The target was a DUF559 domain-containing protein from Robiginitomaculaceae, possibly a single domain of the full protein. Its site spanned a helix, a strand and adjoining loops, and was rich in basic side chains.

Target sequence: MDRQTKIKLAGKLRRTQSNAEAIFWREVRGRLLAGFKFRRQVPIDKYIADFVCESIKLIVELDGHQHADAEKADMARTDVLKSKGYHVIRFWNHEVYDNLDGVIAEVLRVLEVASNREI

Starting binder, a 73-residue minibinder: LERLFRAIARQVRRSTIPEAEAIEDDFDDLDHALDEIAAAEGESPELRELRAFVARTRRFIAQRLRREWRRQQ

This is the structural model for those sequences.
């Protein structure tokens, strides 16, 4: 696949990102979650992380249901991201749809634990 | 920058949700660009003021967007 085709596919994929990612982003953008700054679609090493809070090195990833081979790839991805100093937490897309308050509460709990460790 | 913030706030208040989201996305991109400049060149009083303006504007738009989405649930 040539470079021009890859660029067009990446643009199309960004325009068709899941509704779960849009829902989560609306809750955290603009420092709305306790003043923490989140970025989305952040390149780290060879991966693109869904959401990153750089000040505490937290990665939040939202996953749809994947084929069986995704488990091994997820472990390798997590190992690389941890080697860069990041803590990774994951939620299923259906959790965002069905229990957004729970997802946000867990993210906030992790953020507050991480910020308290630096005392 | 106060006059500019007030003008943007008026525009956002008149905007549809998709229009307000597009404006906030532009400020998100700008926020990232300012982070890159600060990392490369350090903070100056002028850069700090611009970053505070961007942060304030982003929060204003984001609060409106969250209110609108919660109302639509």

All structures and binding outcomes described here were computed, and none was measured.

At the start, the binder's second helix presented acidic side chains to target R26, R29, K37, R39 and R40, while its third helix lay against target R26, E27, R29 and L32. Each trial altered the parent, the best design up to that point, and was judged against it.

The first trial was D25Y, and the predicted verdict was much worse binding. Binder D25, on the second helix, had formed salt bridges with target R29 and R40. With tyrosine there, no reliable complex could be modelled. Replacing a compact anion with a bulky neutral ring probably left those arginines poorly matched.

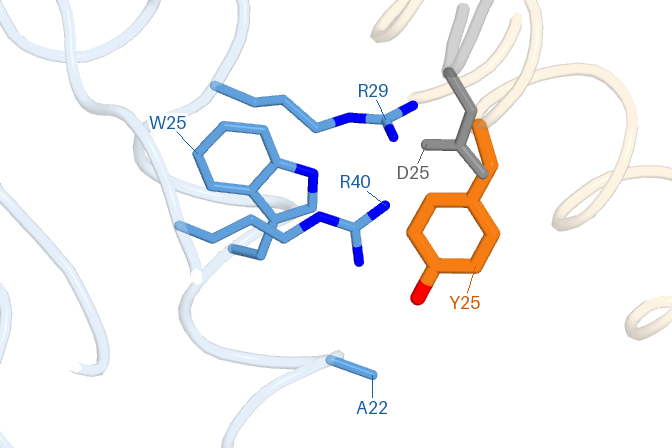
D25Y is shown with target A22, W25, R29 and R40, with the old side chain gray, the new one orange and target residues blue. These views use one predicted model apiece and draw its polar contacts as dashes; a bond that most other predictions lack is treated as absent in the text.

The predicted effect of H32W, farther along that helix, was an improvement. The histidine had lain against target R39 and hydrogen-bonded to it. Tryptophan gave up the hydrogen bond but kept the packing and reached target V42, while binder D35 gained packing and a salt bridge with R39. A broad ring plausibly suited this strand by covering both an arginine and a hydrophobic neighbor. H32W was carried forward.

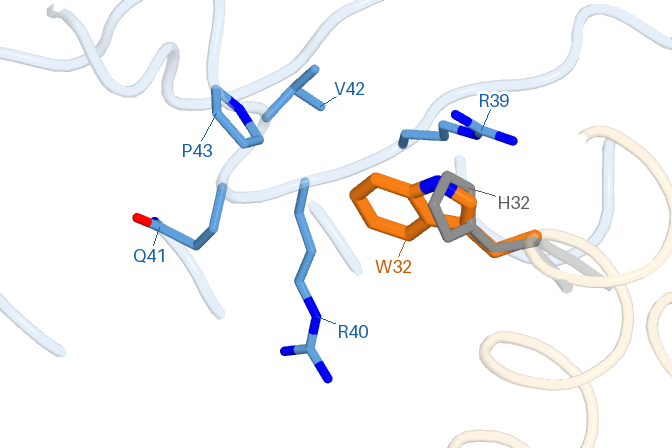
H32W is shown with target R39, R40, Q41, V42 and P43.

In the next trial, A62S sharply lowered predicted binding. Binder A62, on the third helix, had nestled against target R29 and L32, and the serine variant gave no dependable complex. A hydroxyl is a small addition, but it may be costly in a close, nonpolar contact.

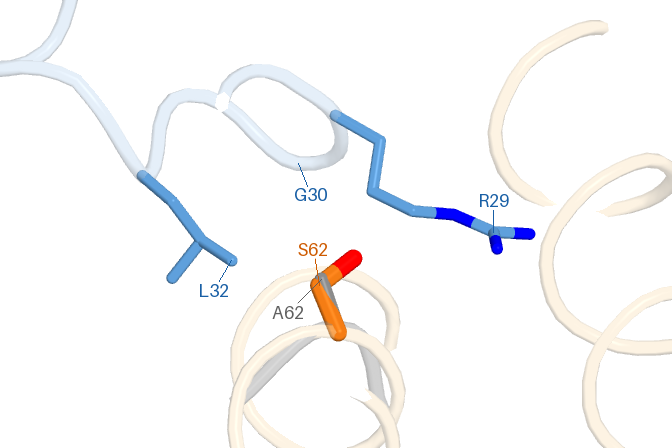
A62S is shown with target R29, G30 and L32.

The A62Q variant was expected to bind far more weakly than the parent. Its placement on the target was also uncertain. Glutamine is both longer and more polar than alanine, and either property could have disturbed the fit against target R29 and L32.

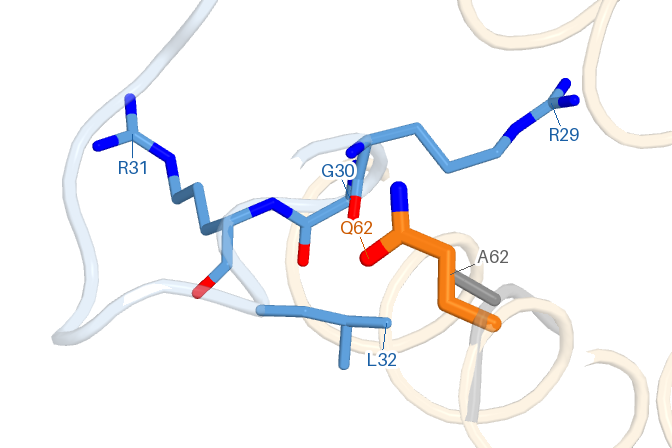
A62Q, laid onto the earlier design's position, is shown with target R29, G30, R31 and L32.

For Q63E/W69E, both on the third helix, the computed verdict was much worse binding. Binder E63 still touched target L32, as the glutamine had. E69 formed a salt bridge with target R26, against which the tryptophan had rested, and binder E24 lost its salt bridge to target R29. The new ion pair may have been poor compensation for the aromatic surface, although a charge beside L32 could also have been responsible.

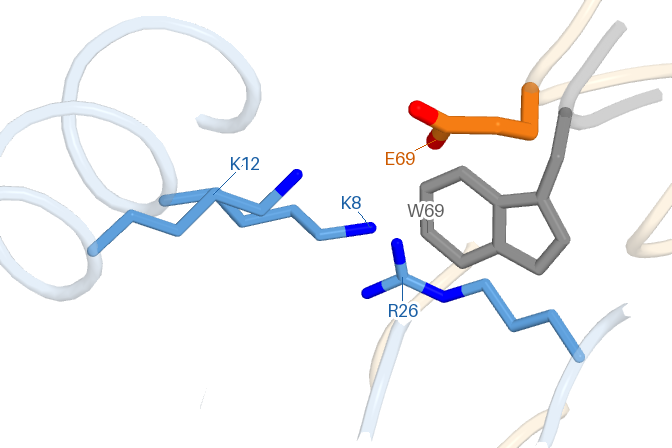
W69E is shown with target K8, K12 and R26.

The predicted effect of A62L was a large reduction in binding. The alanine's contacts with target R29 and L32 gave way to a complex that could not be modelled with confidence. Since leucine is nonpolar, the result suggested that space at this position was limited.

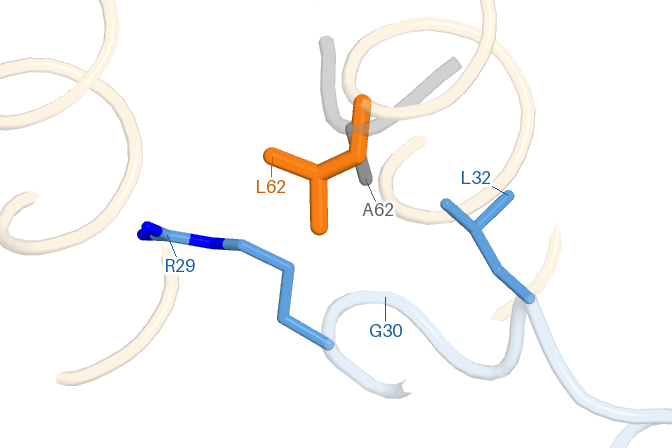
A62L, laid onto the earlier design's position, is shown with target R29, G30 and L32.

The substitution R58W raised predicted binding. Binder R58, on the third helix, had stood close to the like charge of target R29. Tryptophan instead lay against target W25, R29, G30 and K37. On the second helix, binder D28 gained a salt bridge with target R39, and D31 gained packing and a backbone hydrogen bond there. Binder D25 lost its salt bridge to R29, and D35 its packing against R39. The likely benefit was twofold: repulsion was removed, and a flat ring met the long stems of basic side chains. R58W joined H32W in the parent.

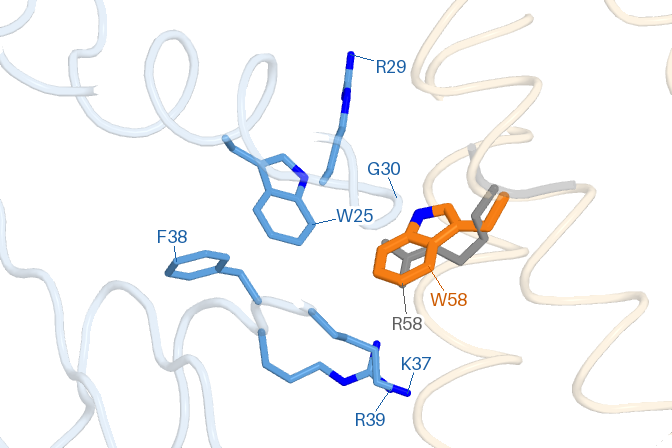
R58W is shown with target W25, R29, G30, K37, F38 and R39.

The E24H/D28E variant, altered on the second helix, was expected to bind more strongly than the parent. Binder E24 had both touched and ion-paired with target R29, whereas histidine rested against R29 and target W25. At binder position 28, the longer glutamate kept the contact with W25 and moved the salt bridge from target R39 to R40. Binder D31 lost its packing against R39. Better coverage of W25 or a better-placed carboxylate might explain the gain, but the substitutions were not tested separately. Both were retained.

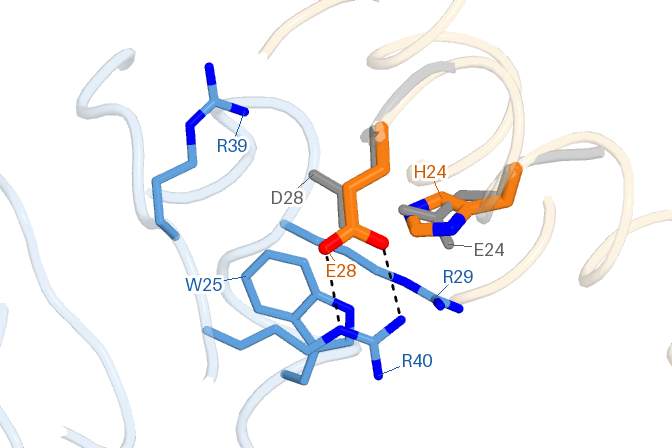
D28E and E24H are shown with target W25, R29, R39 and R40.

The predicted verdict on A62V was much worse binding. Valine kept the alanine's contacts with target R29 and L32 and added G30, but binder W58 lost contact with target R29 and K37. Binder R51 also ceased to lie near the like charge of K37. The branched side chain seemingly wedged the surfaces apart, so that a local contact was bought at a neighbor's expense.

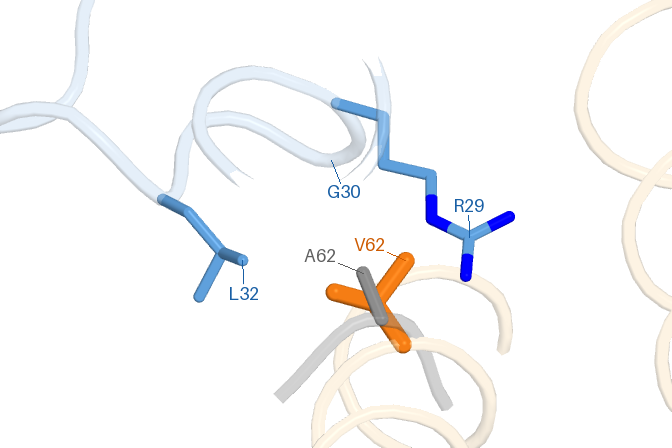
A62V is shown with target R29, G30 and L32.

The predicted effect of L65A was a reduction in binding. Binder L65, on the third helix, had lain along target R29, which alanine scarcely reached. The leucine probably contributed by covering the arginine's hydrocarbon stem.

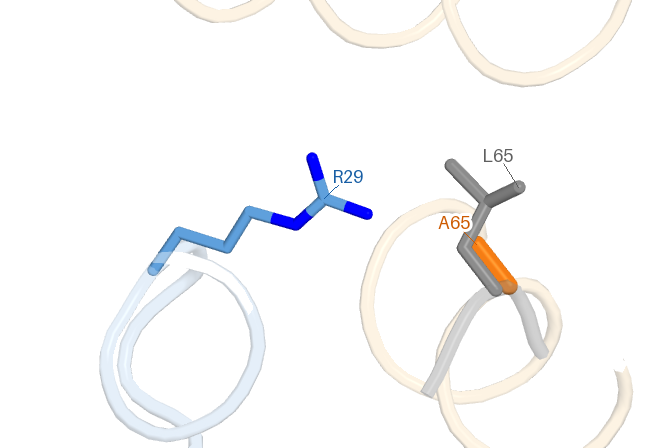
L65A is shown with target R29.

Together, L65F/R66Q greatly lowered predicted binding. Phenylalanine made no lasting contact with the target in place of the leucine's contact with R29. Binder R66 had rested against target E27 and L32, while glutamine only hydrogen-bonded to E27. Binder R70 gained a salt bridge with target D101, and binder Q73 met target I23. These new contacts apparently did not repay the lost packing, though neither substitution could be blamed alone.

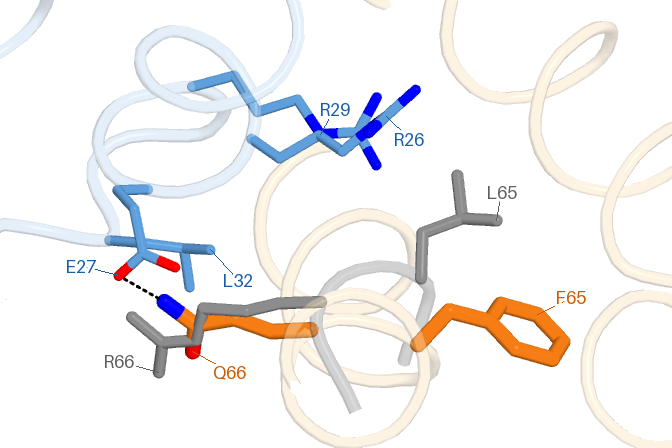
R66Q and L65F are shown with target R26, E27, R29 and L32.

The D25W variant was expected to bind far more weakly than the parent. Binder D25 had held a salt bridge with target R40, which tryptophan merely grazed. As with tyrosine, a large ring seemed a poor replacement for this carboxylate.

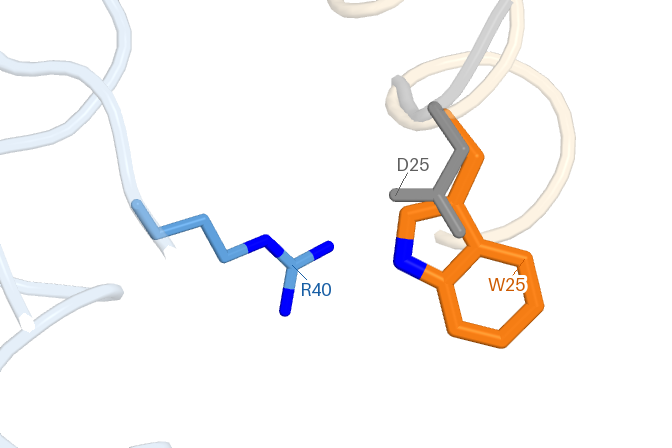
D25W is shown with target R40.

For R70F, the computed verdict was that binding held about steady. Binder R70, near the end of the third helix, had formed a salt bridge with target E27, whereas phenylalanine found no persistent partner. That peripheral ion pair therefore appeared to contribute little. The parent was kept.

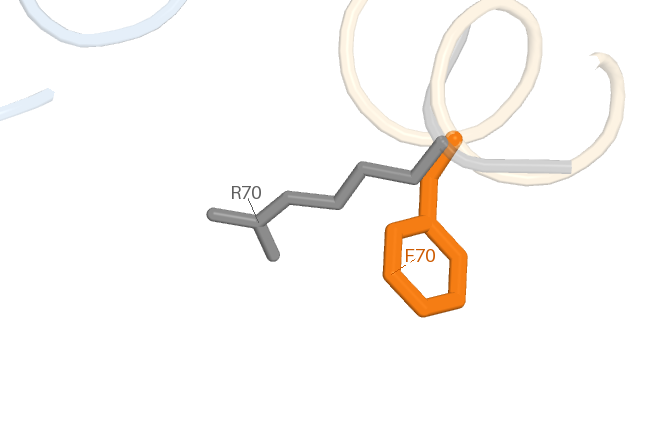
R70F is shown with the old binder laid onto the new position, and with no target residue near enough to draw.

The predicted effect of E21L/R66V was a large reduction in binding. Binder E21, on the second helix, had been ion-paired with target R29 in this parent, and leucine hardly reached it. Valine at position 66 kept the contact with target L32 but met R26 in place of E27. The loss of either charged side chain could have mattered.

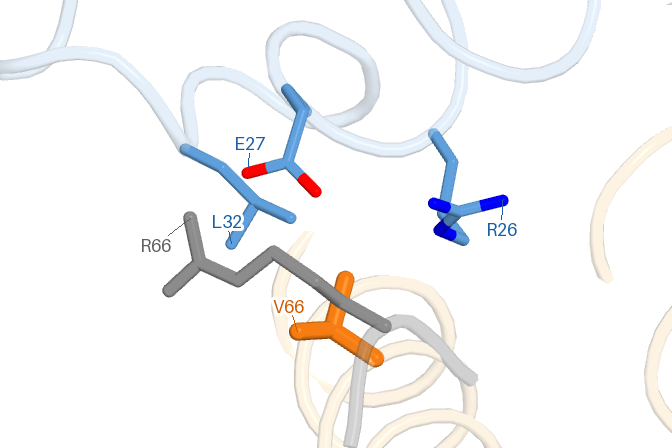
R66V is shown with target R26, E27 and L32.

In the following trial, D35N/R66L steeply lowered predicted binding. Binder D35, on the second helix, had formed salt bridges with target K37 and R39, and R66 had lain against target E27 and L32. No trustworthy complex emerged. Asparagine preserves the shape of aspartate without its charge, but its effect could not be separated from that of the leucine.

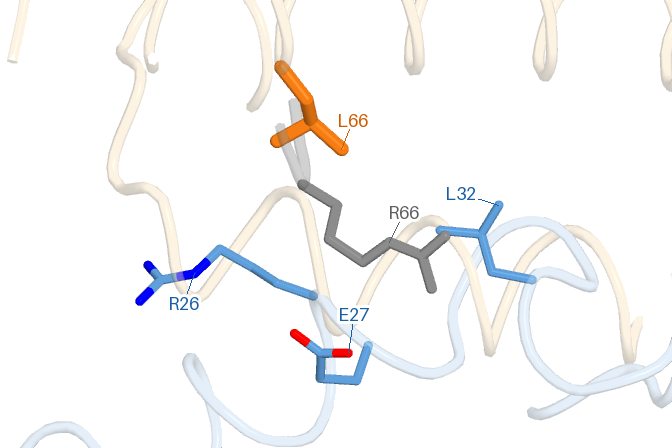
R66L, laid onto the earlier design's position, is shown with target R26, E27 and L32.

The E21P/R66F variant was expected to bind far more weakly than the parent. It removed binder E21's salt bridge with target R29 and the arginine that lay against target E27 and L32, and its placement was uncertain. Proline may also have disturbed the second helix, but there were no dependable contacts from which to identify a cause.

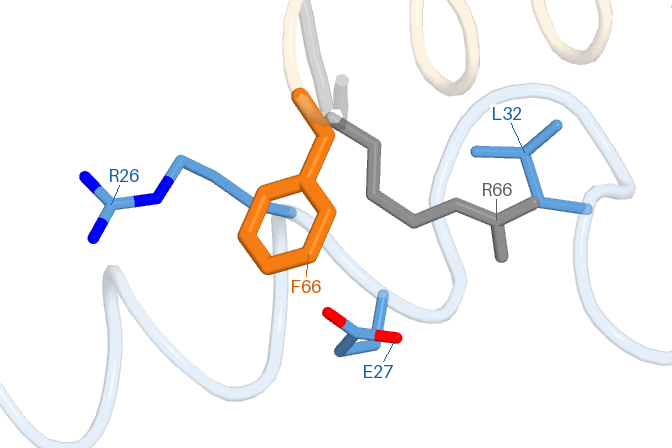
R66F, laid onto the earlier design's position, is shown with target R26, E27 and L32.

The best design overall carried E24H/D28E/H32W/R58W. It was predicted to bind far better than the starting design, and its interface was modelled with confidence.

Final binder: LERLFRAIARQVRRSTIPEAEAIHDDFEDLDWALDEIAAAEGESPELRELRAFVARTWRFIAQRLRREWRRQQ

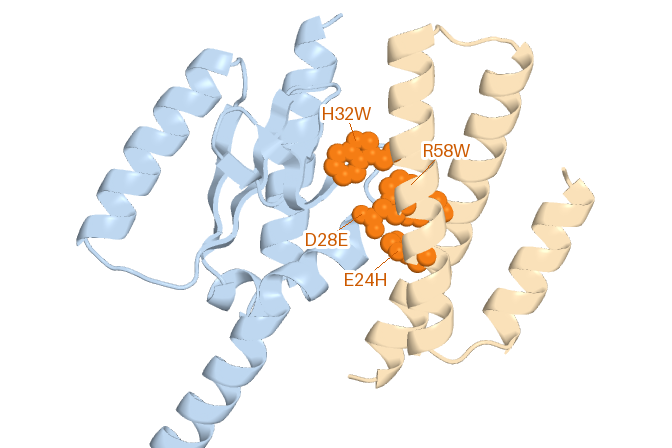
The whole final complex is shown with the target pale blue, the binder pale orange and the side chains that differ from the start as orange spheres.

For this target, the predictions favored a binder that combined well-placed acids with broad rings. On the second helix, they favored aspartate at 25 facing target R40, tryptophan at 32 over R39 and V42, and the pairing of histidine at 24 with glutamate at 28 around target W25. Binder E21, D31 and D35 supplied further salt bridges to R29, K37 and R39, though their individual worth was not established.

On the third helix, the predictions favored tryptophan at 58, alanine at 62 and leucine at 65, all gathered around target R29. Binder R66 and W69 seemed prudent to keep, although they were only ever changed alongside other residues, while position 70 tolerated the loss of its charge. The features to avoid were an arginine at 58 beside target R29, a large aromatic in place of binder D25, a shortened side chain at 65, and anything bulkier or more polar than alanine at 62.